Engineer: Which surface of the target does the binder cover?

Analyst: A mostly helical patch of a DUF86 domain-containing protein from Acetobacteraceae, with exposed hydrophobic side chains among charged ones. Every structure and binding outcome here comes from computation rather than measurement.

Engineer: The target is: MTRAPRDDVALLRDILKSAEAALRFAEGLDERAFLASELHQQAIIRAIGIVGEAAWRMTPGFKAAHADVPWQAMAGMRHRIVHDYADVDLDLVWRVVVHELPPLVSRLRPLVPRDESA

The starting nanobody is: QVQLVESGGGLVQAGGSLRLSCAASGSSLSFYLTGWYRQAPGKQRDFLAVIISEGDTSYADSVKGRFTISRDNAKNTAYLQMNSLKVEDTAVYYCAATFIRDGSGDYWGQGTQVTVSS

Numbering is sequential along each chain, rather than by an antibody scheme. For the first mutant, what do you expect from Y32S, I52L and Y59L in the binder?

Analyst: Binding is likely much impaired, with no reliable pose. Binder Tyr32 hydrogen-bonds to the backbone of target Arg24 and Glu27 and rests on His40, a reach serine lacks. Binder Ile52 lies against target Arg24 and Phe25, while Tyr59 grazes target Arg46. No single mutation can be blamed.

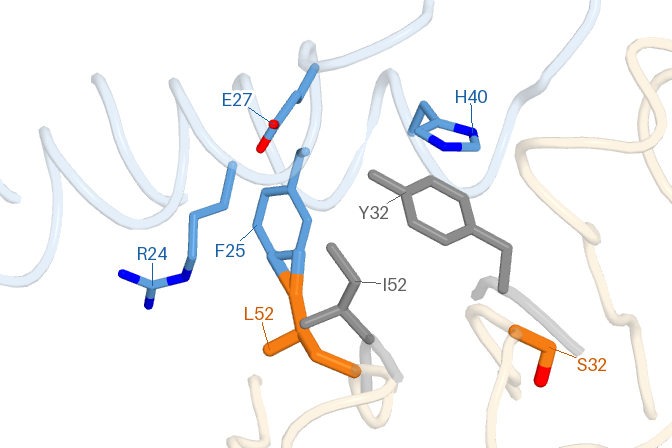
I52L and Y32S near target Arg24, Phe25, Glu27 and His40, with old side chains gray, new ones orange and target residues blue. Each close-up shows one of several predicted models, with close polar atoms joined by dashes; the text counts only contacts that most of the models share.

Engineer: Is Y32S with L33R a gain, a loss or neutral?

Analyst: A large predicted loss, again without a dependable pose. Leu33, in CDR1, sits against target Leu39 and His40, where arginine would probably bury a charge. Both mutants share Y32S, though, so either change could be responsible.

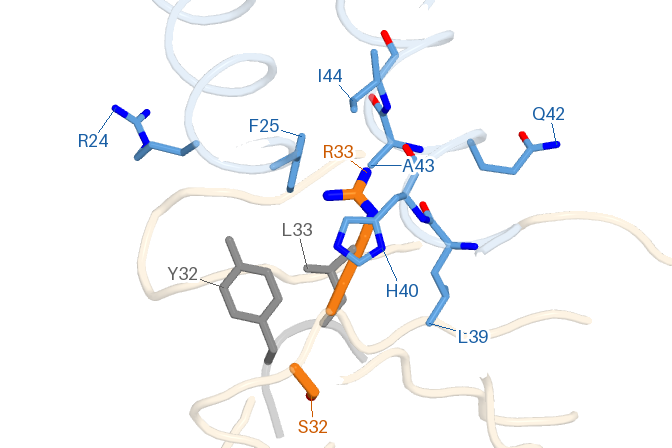
L33R and Y32S overlaid on the earlier pose, near target Phe25, Leu39 and His40.

Engineer: D106W: better, worse or a tie?

Analyst: Worse, by prediction, and no pose is convincing. Asp106, in CDR3, hydrogen-bonds to target Ser37 and the backbone of Glu38 and Leu39. Tryptophan cannot accept those bonds as a carboxylate does, which plausibly removes an anchor.

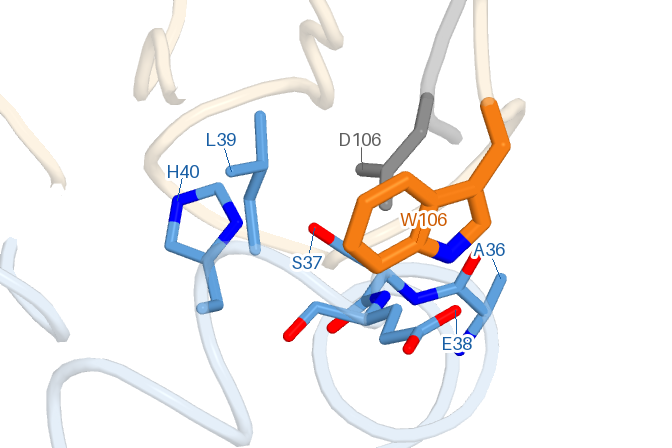
D106W overlaid on the earlier pose, beside target Ser37, Glu38 and Leu39.

Engineer: Does S58V hold the target more tightly?

Analyst: The prediction says yes. Ser58, in CDR2, only brushes target Ala43 and Arg46, whereas valine settles against Phe25 and Arg46. Its methyl groups probably suit the aromatic ring and arginine's hydrocarbon stem. This becomes the running best.

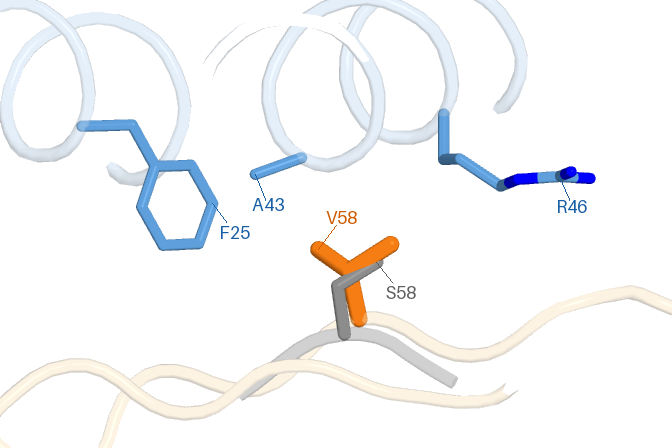
S58V beside target Phe25, Ala43 and Arg46.

Engineer: Would adding T98A and S104D make binding weaker or stronger?

Analyst: Stronger, the model suggests, so both carry forward. In CDR3, Ala98 keeps threonine's contact with target Leu39, perhaps more comfortably without the hydroxyl. Position 104 has no lasting contact before or after, and binder Asp102 ends up near the like-charged target Asp30. The contacts don't clearly explain the gain.

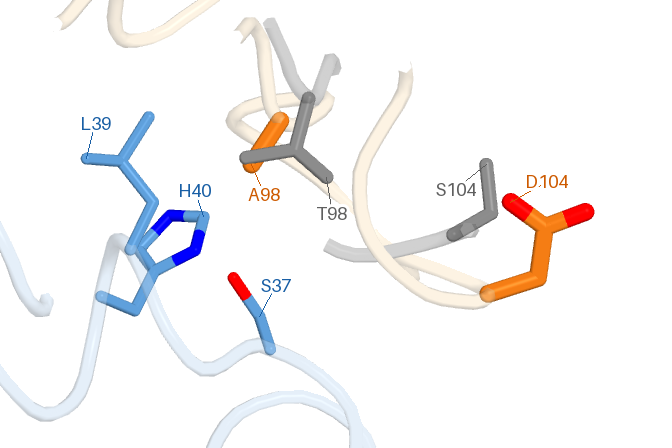
T98A and S104D with target Ser37, Leu39 and His40.

Engineer: True or false: adding I52N, F99P and G103S leaves binding about equal.

Analyst: False; predicted binding improves, and this is the new running best. Asn52 keeps the contact with target Phe25, Pro99 still grazes target Leu29 and His40, and Ser103 extends a light touch on target Ala33 to Arg32, Ala36 and Ser37.

Elsewhere, binder Glu54 gains a salt bridge with target Arg24, though it also nears Glu27. Binder Asp56 reaches target Ala21, and the Asp102 repulsion disappears. The loops may sit better, but the credit belongs to the set.

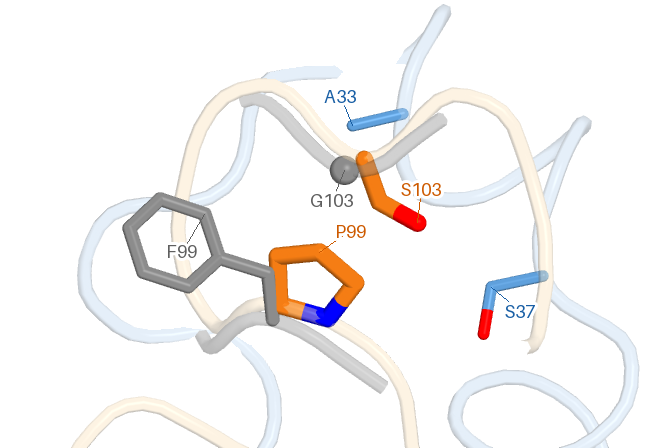
G103S and F99P with target Ala33 and Ser37.

Engineer: What is expected of A98S against the running best?

Analyst: Likely much impaired binding. Ala98 rests on target Leu39, but serine makes no lasting contact and the pose shifts. Binder Tyr37, Phe47 and Glu54 lose their contacts with target Glu38, Leu39 and Arg24, respectively. A hydroxyl seems poorly suited here; threonine has one too, but also offers a methyl.

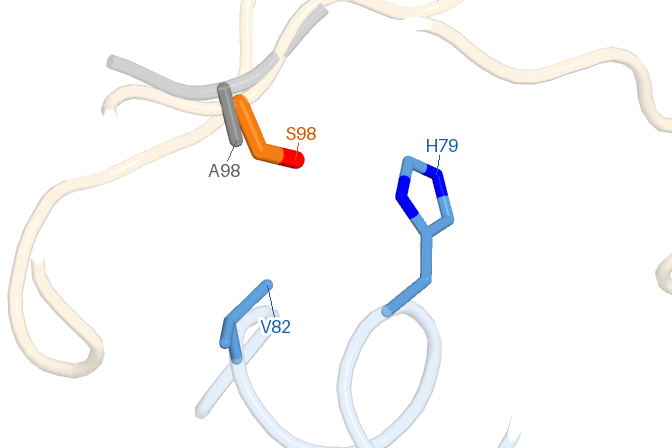
A98S, with the old binder overlaid on the new pose and target His79 and Val82 shown.

Engineer: How would you label S28P, T34V and D102Y together?

Analyst: A large predicted loss, with no trustworthy pose. Binder Ser28 has no regular contact, Thr34 skims target Leu39, and Asp102 skims target Ala33. Such faint contacts don't explain it, though altered loop shape might.

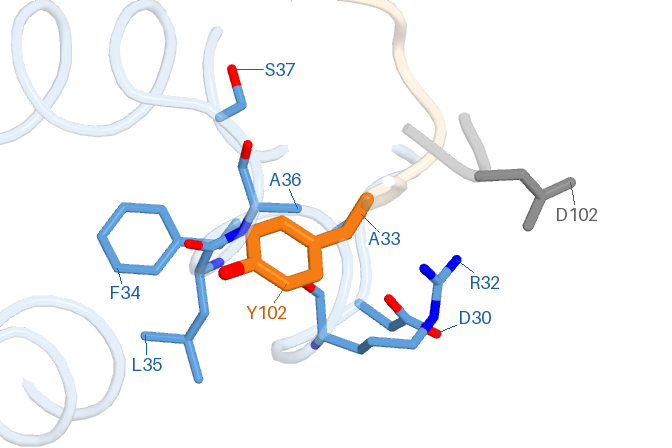
D102Y overlaid on the earlier pose, near target Asp30, Arg32 and Ala33.

Engineer: And your tag for D102Y with G105V?

Analyst: Far worse in the model, which finds no reliable pose. Binder Gly105 lightly touches target Ala36 and Ser37. Valine could crowd them or stiffen CDR3, but its effect cannot be separated from the tyrosine's.

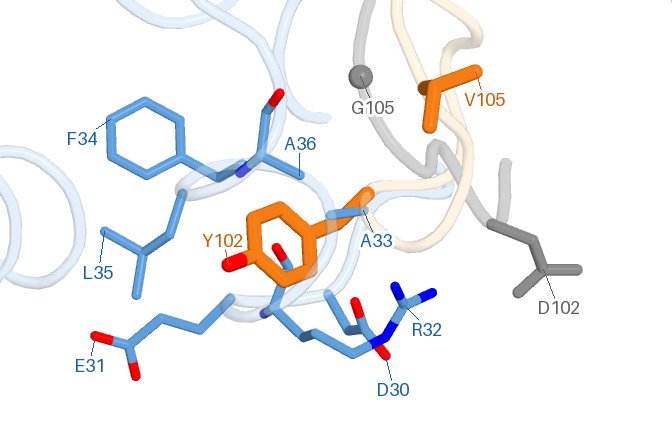
D102Y and G105V overlaid on the earlier pose, near target Arg32, Ala33 and Ala36.

Engineer: Do L33W and T57R tighten the grip?

Analyst: Seemingly not; the predicted grip loosens greatly and the pose becomes uncertain. Binder Leu33 now nestles among target Phe25, Leu39 and His40, probably too snugly for tryptophan. Binder Thr57 only grazes Phe25, though arginine there could also contribute.

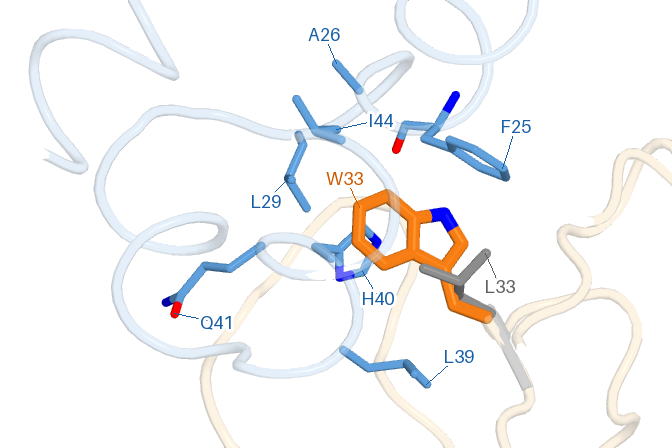
L33W overlaid on the earlier pose, among target Phe25, Leu39 and His40.

Engineer: Is D102Y alone weaker or stronger?

Analyst: Much weaker, by prediction, with no dependable pose. It could therefore account for both earlier losses that include it. Binder Asp102's slight touch on target Ala33 doesn't reveal why.

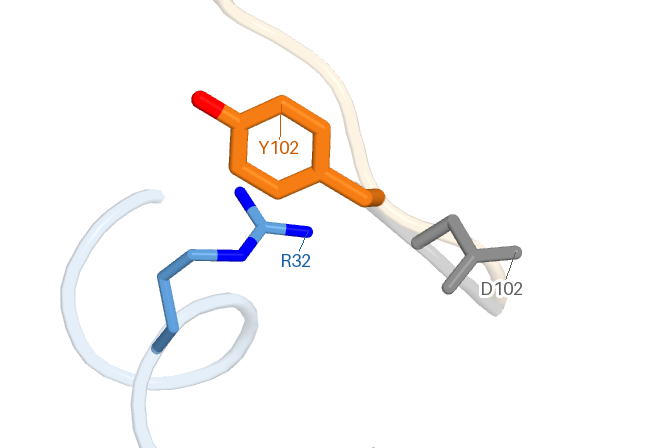
D102Y overlaid on the earlier pose, with target Arg32.

Engineer: Suppose I claim that A98E, R101Y and S103N together bind about as well as the running best.

Analyst: False; predicted binding is far worse, and no pose is convincing. Glutamate would press a charge against target Leu39, consistent with serine's poor showing there. But binder Arg101, against target Gly28, and Ser103, skirting target Ala33, change too, so the cause stays open.

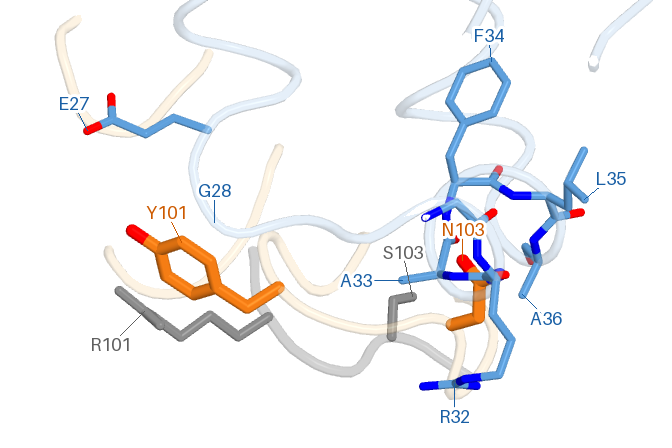
R101Y and S103N overlaid on the earlier pose, near target Gly28, Arg32 and Ala33.

Engineer: What do you expect from G55R with D102Y?

Analyst: Binding is likely comparable, so the running best stays. Binder Tyr102 lies against target Asp30, while position 55 in CDR2 has no lasting contact as either residue. Binder Arg101 leaves target Gly28, and Glu54 moves away from target Glu27, perhaps easing repulsion. Tyrosine at 102 can thus be accommodated, though how G55R offsets its cost is unclear.

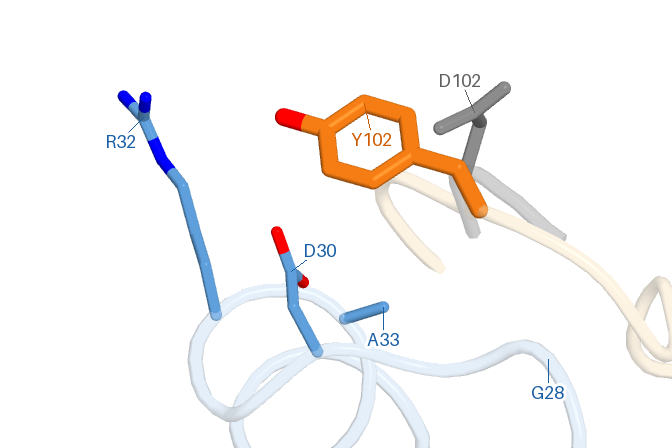
D102Y with target Gly28, Asp30, Arg32 and Ala33.

Engineer: Gain, loss or neutral for N52M with G105S?

Analyst: Neutral, as computed, and neither is kept. Met52 touches target Arg24 as well as Phe25, while Ser105 brushes only target Ala36. The backbones of binder Pro99 and Asp102 gain hydrogen bonds to target His40 and Gly28, respectively. Binder Glu54 leaves target Arg24 and Glu27, and Asp56 leaves target Ala21. These changes appear to cancel.

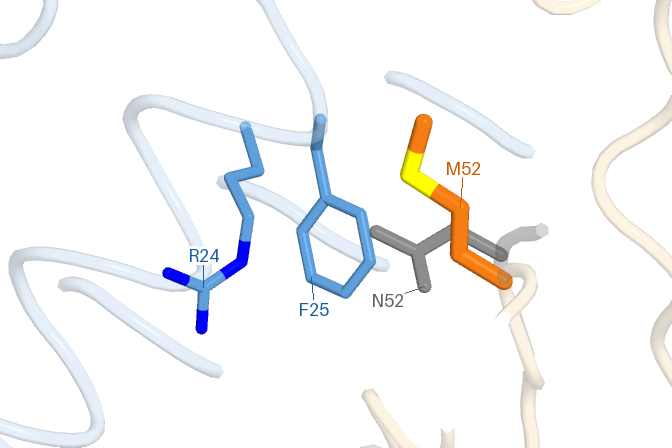
N52M beside target Arg24 and Phe25.

Engineer: Better, worse or a tie for L33P, R101K and S103G?

Analyst: Far worse, by prediction, with no reliable pose. Proline would shrink binder Leu33's contact with target Phe25, Leu39 and His40 and constrain CDR1. That is a plausible cause, but the two CDR3 mutations may also disturb contacts around target Gly28 and Ala33.

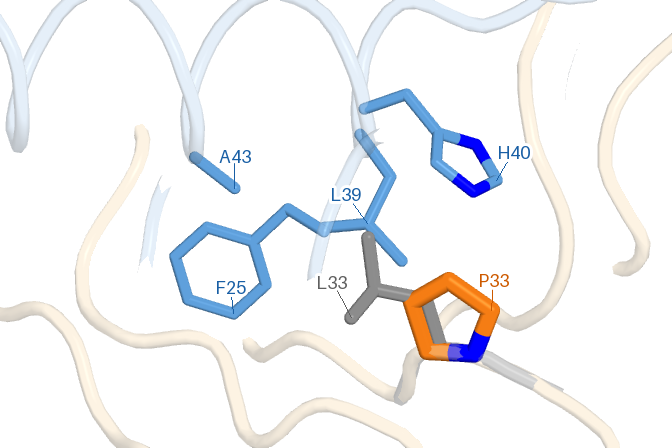
L33P overlaid on the earlier pose, near target Phe25, Leu39 and His40.

Engineer: Do A96Y and D106S give a firmer hold?

Analyst: Seemingly not; the modelled hold is much looser, without a trustworthy pose. Binder Ala96 just reaches target Leu39, where tyrosine may not fit. Serine at 106 would remove a charge near target Glu38, but probably sacrifices aspartate's hydrogen bonds, echoing D106W.

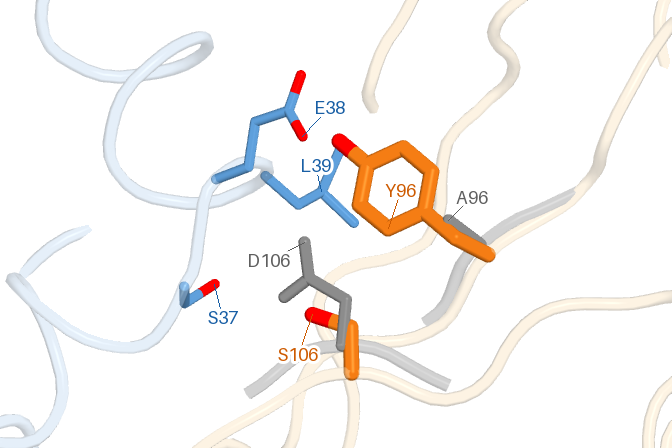
D106S and A96Y overlaid on the earlier pose, beside target Ser37, Glu38 and Leu39.

Engineer: Would V58P bind more weakly or more strongly?

Analyst: Probably neither; the predictions are roughly equal, and valine stays. Binder Val58 meets target Phe25, Ala43, Arg46 and Ala47, and proline retains Phe25 and Arg46. Binder Glu54 leaves target Arg24 and Glu27, and Arg101 leaves target Gly28. A compact nonpolar side chain seems sufficient.

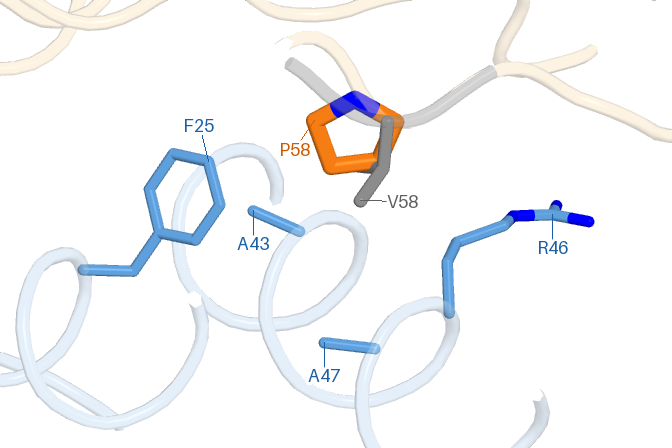
V58P with target Phe25, Ala43, Arg46 and Ala47.

Engineer: Which design is best overall?

Analyst: The one carrying I52N, S58V, T98A, F99P, G103S and S104D, predicted to bind far better than the start, with a confidently modelled interface.

Its sequence is: QVQLVESGGGLVQAGGSLRLSCAASGSSLSFYLTGWYRQAPGKQRDFLAVINSEGDTVYADSVKGRFTISRDNAKNTAYLQMNSLKVEDTAVYYCAAAPIRDSDGDYWGQGTQVTVSS

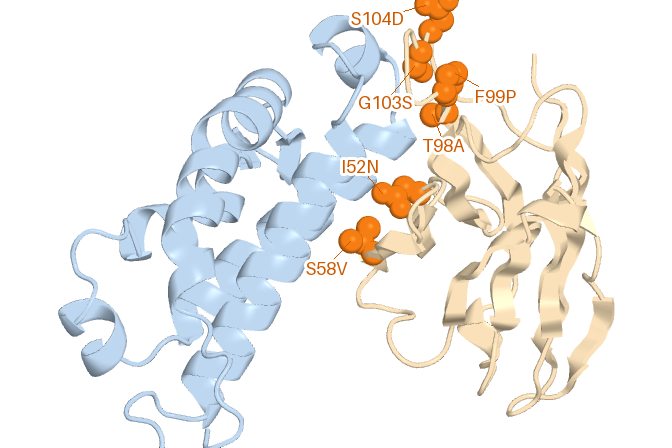
The whole final complex, target pale blue and binder pale orange, with side chains that differ from the start as orange spheres.

Engineer: So what does this target want from a binder?

Analyst: The predictions favor close-fitting nonpolar cover for target Phe25, Leu39 and Ala43. That comes from binder Leu33, Val50, Ala98 and valine or proline at 58, alongside framework Tyr37 and Phe47. Binder position 52, against target Phe25, is more permissive.

Around that core they favor acidic binder residues: Asp106 hydrogen-bonding to target Ser37 and the adjacent backbone, Glu54 and Asp56 pairing with target Arg24, and Asp104, which in the final model pairs with target Arg32.

They disfavor serine at binder position 98, replacing Asp106, and tyrosine at 102 unless G55R accompanies it. Replacing binder Tyr32 or Leu33 also looks risky, although that evidence comes only from combined mutations.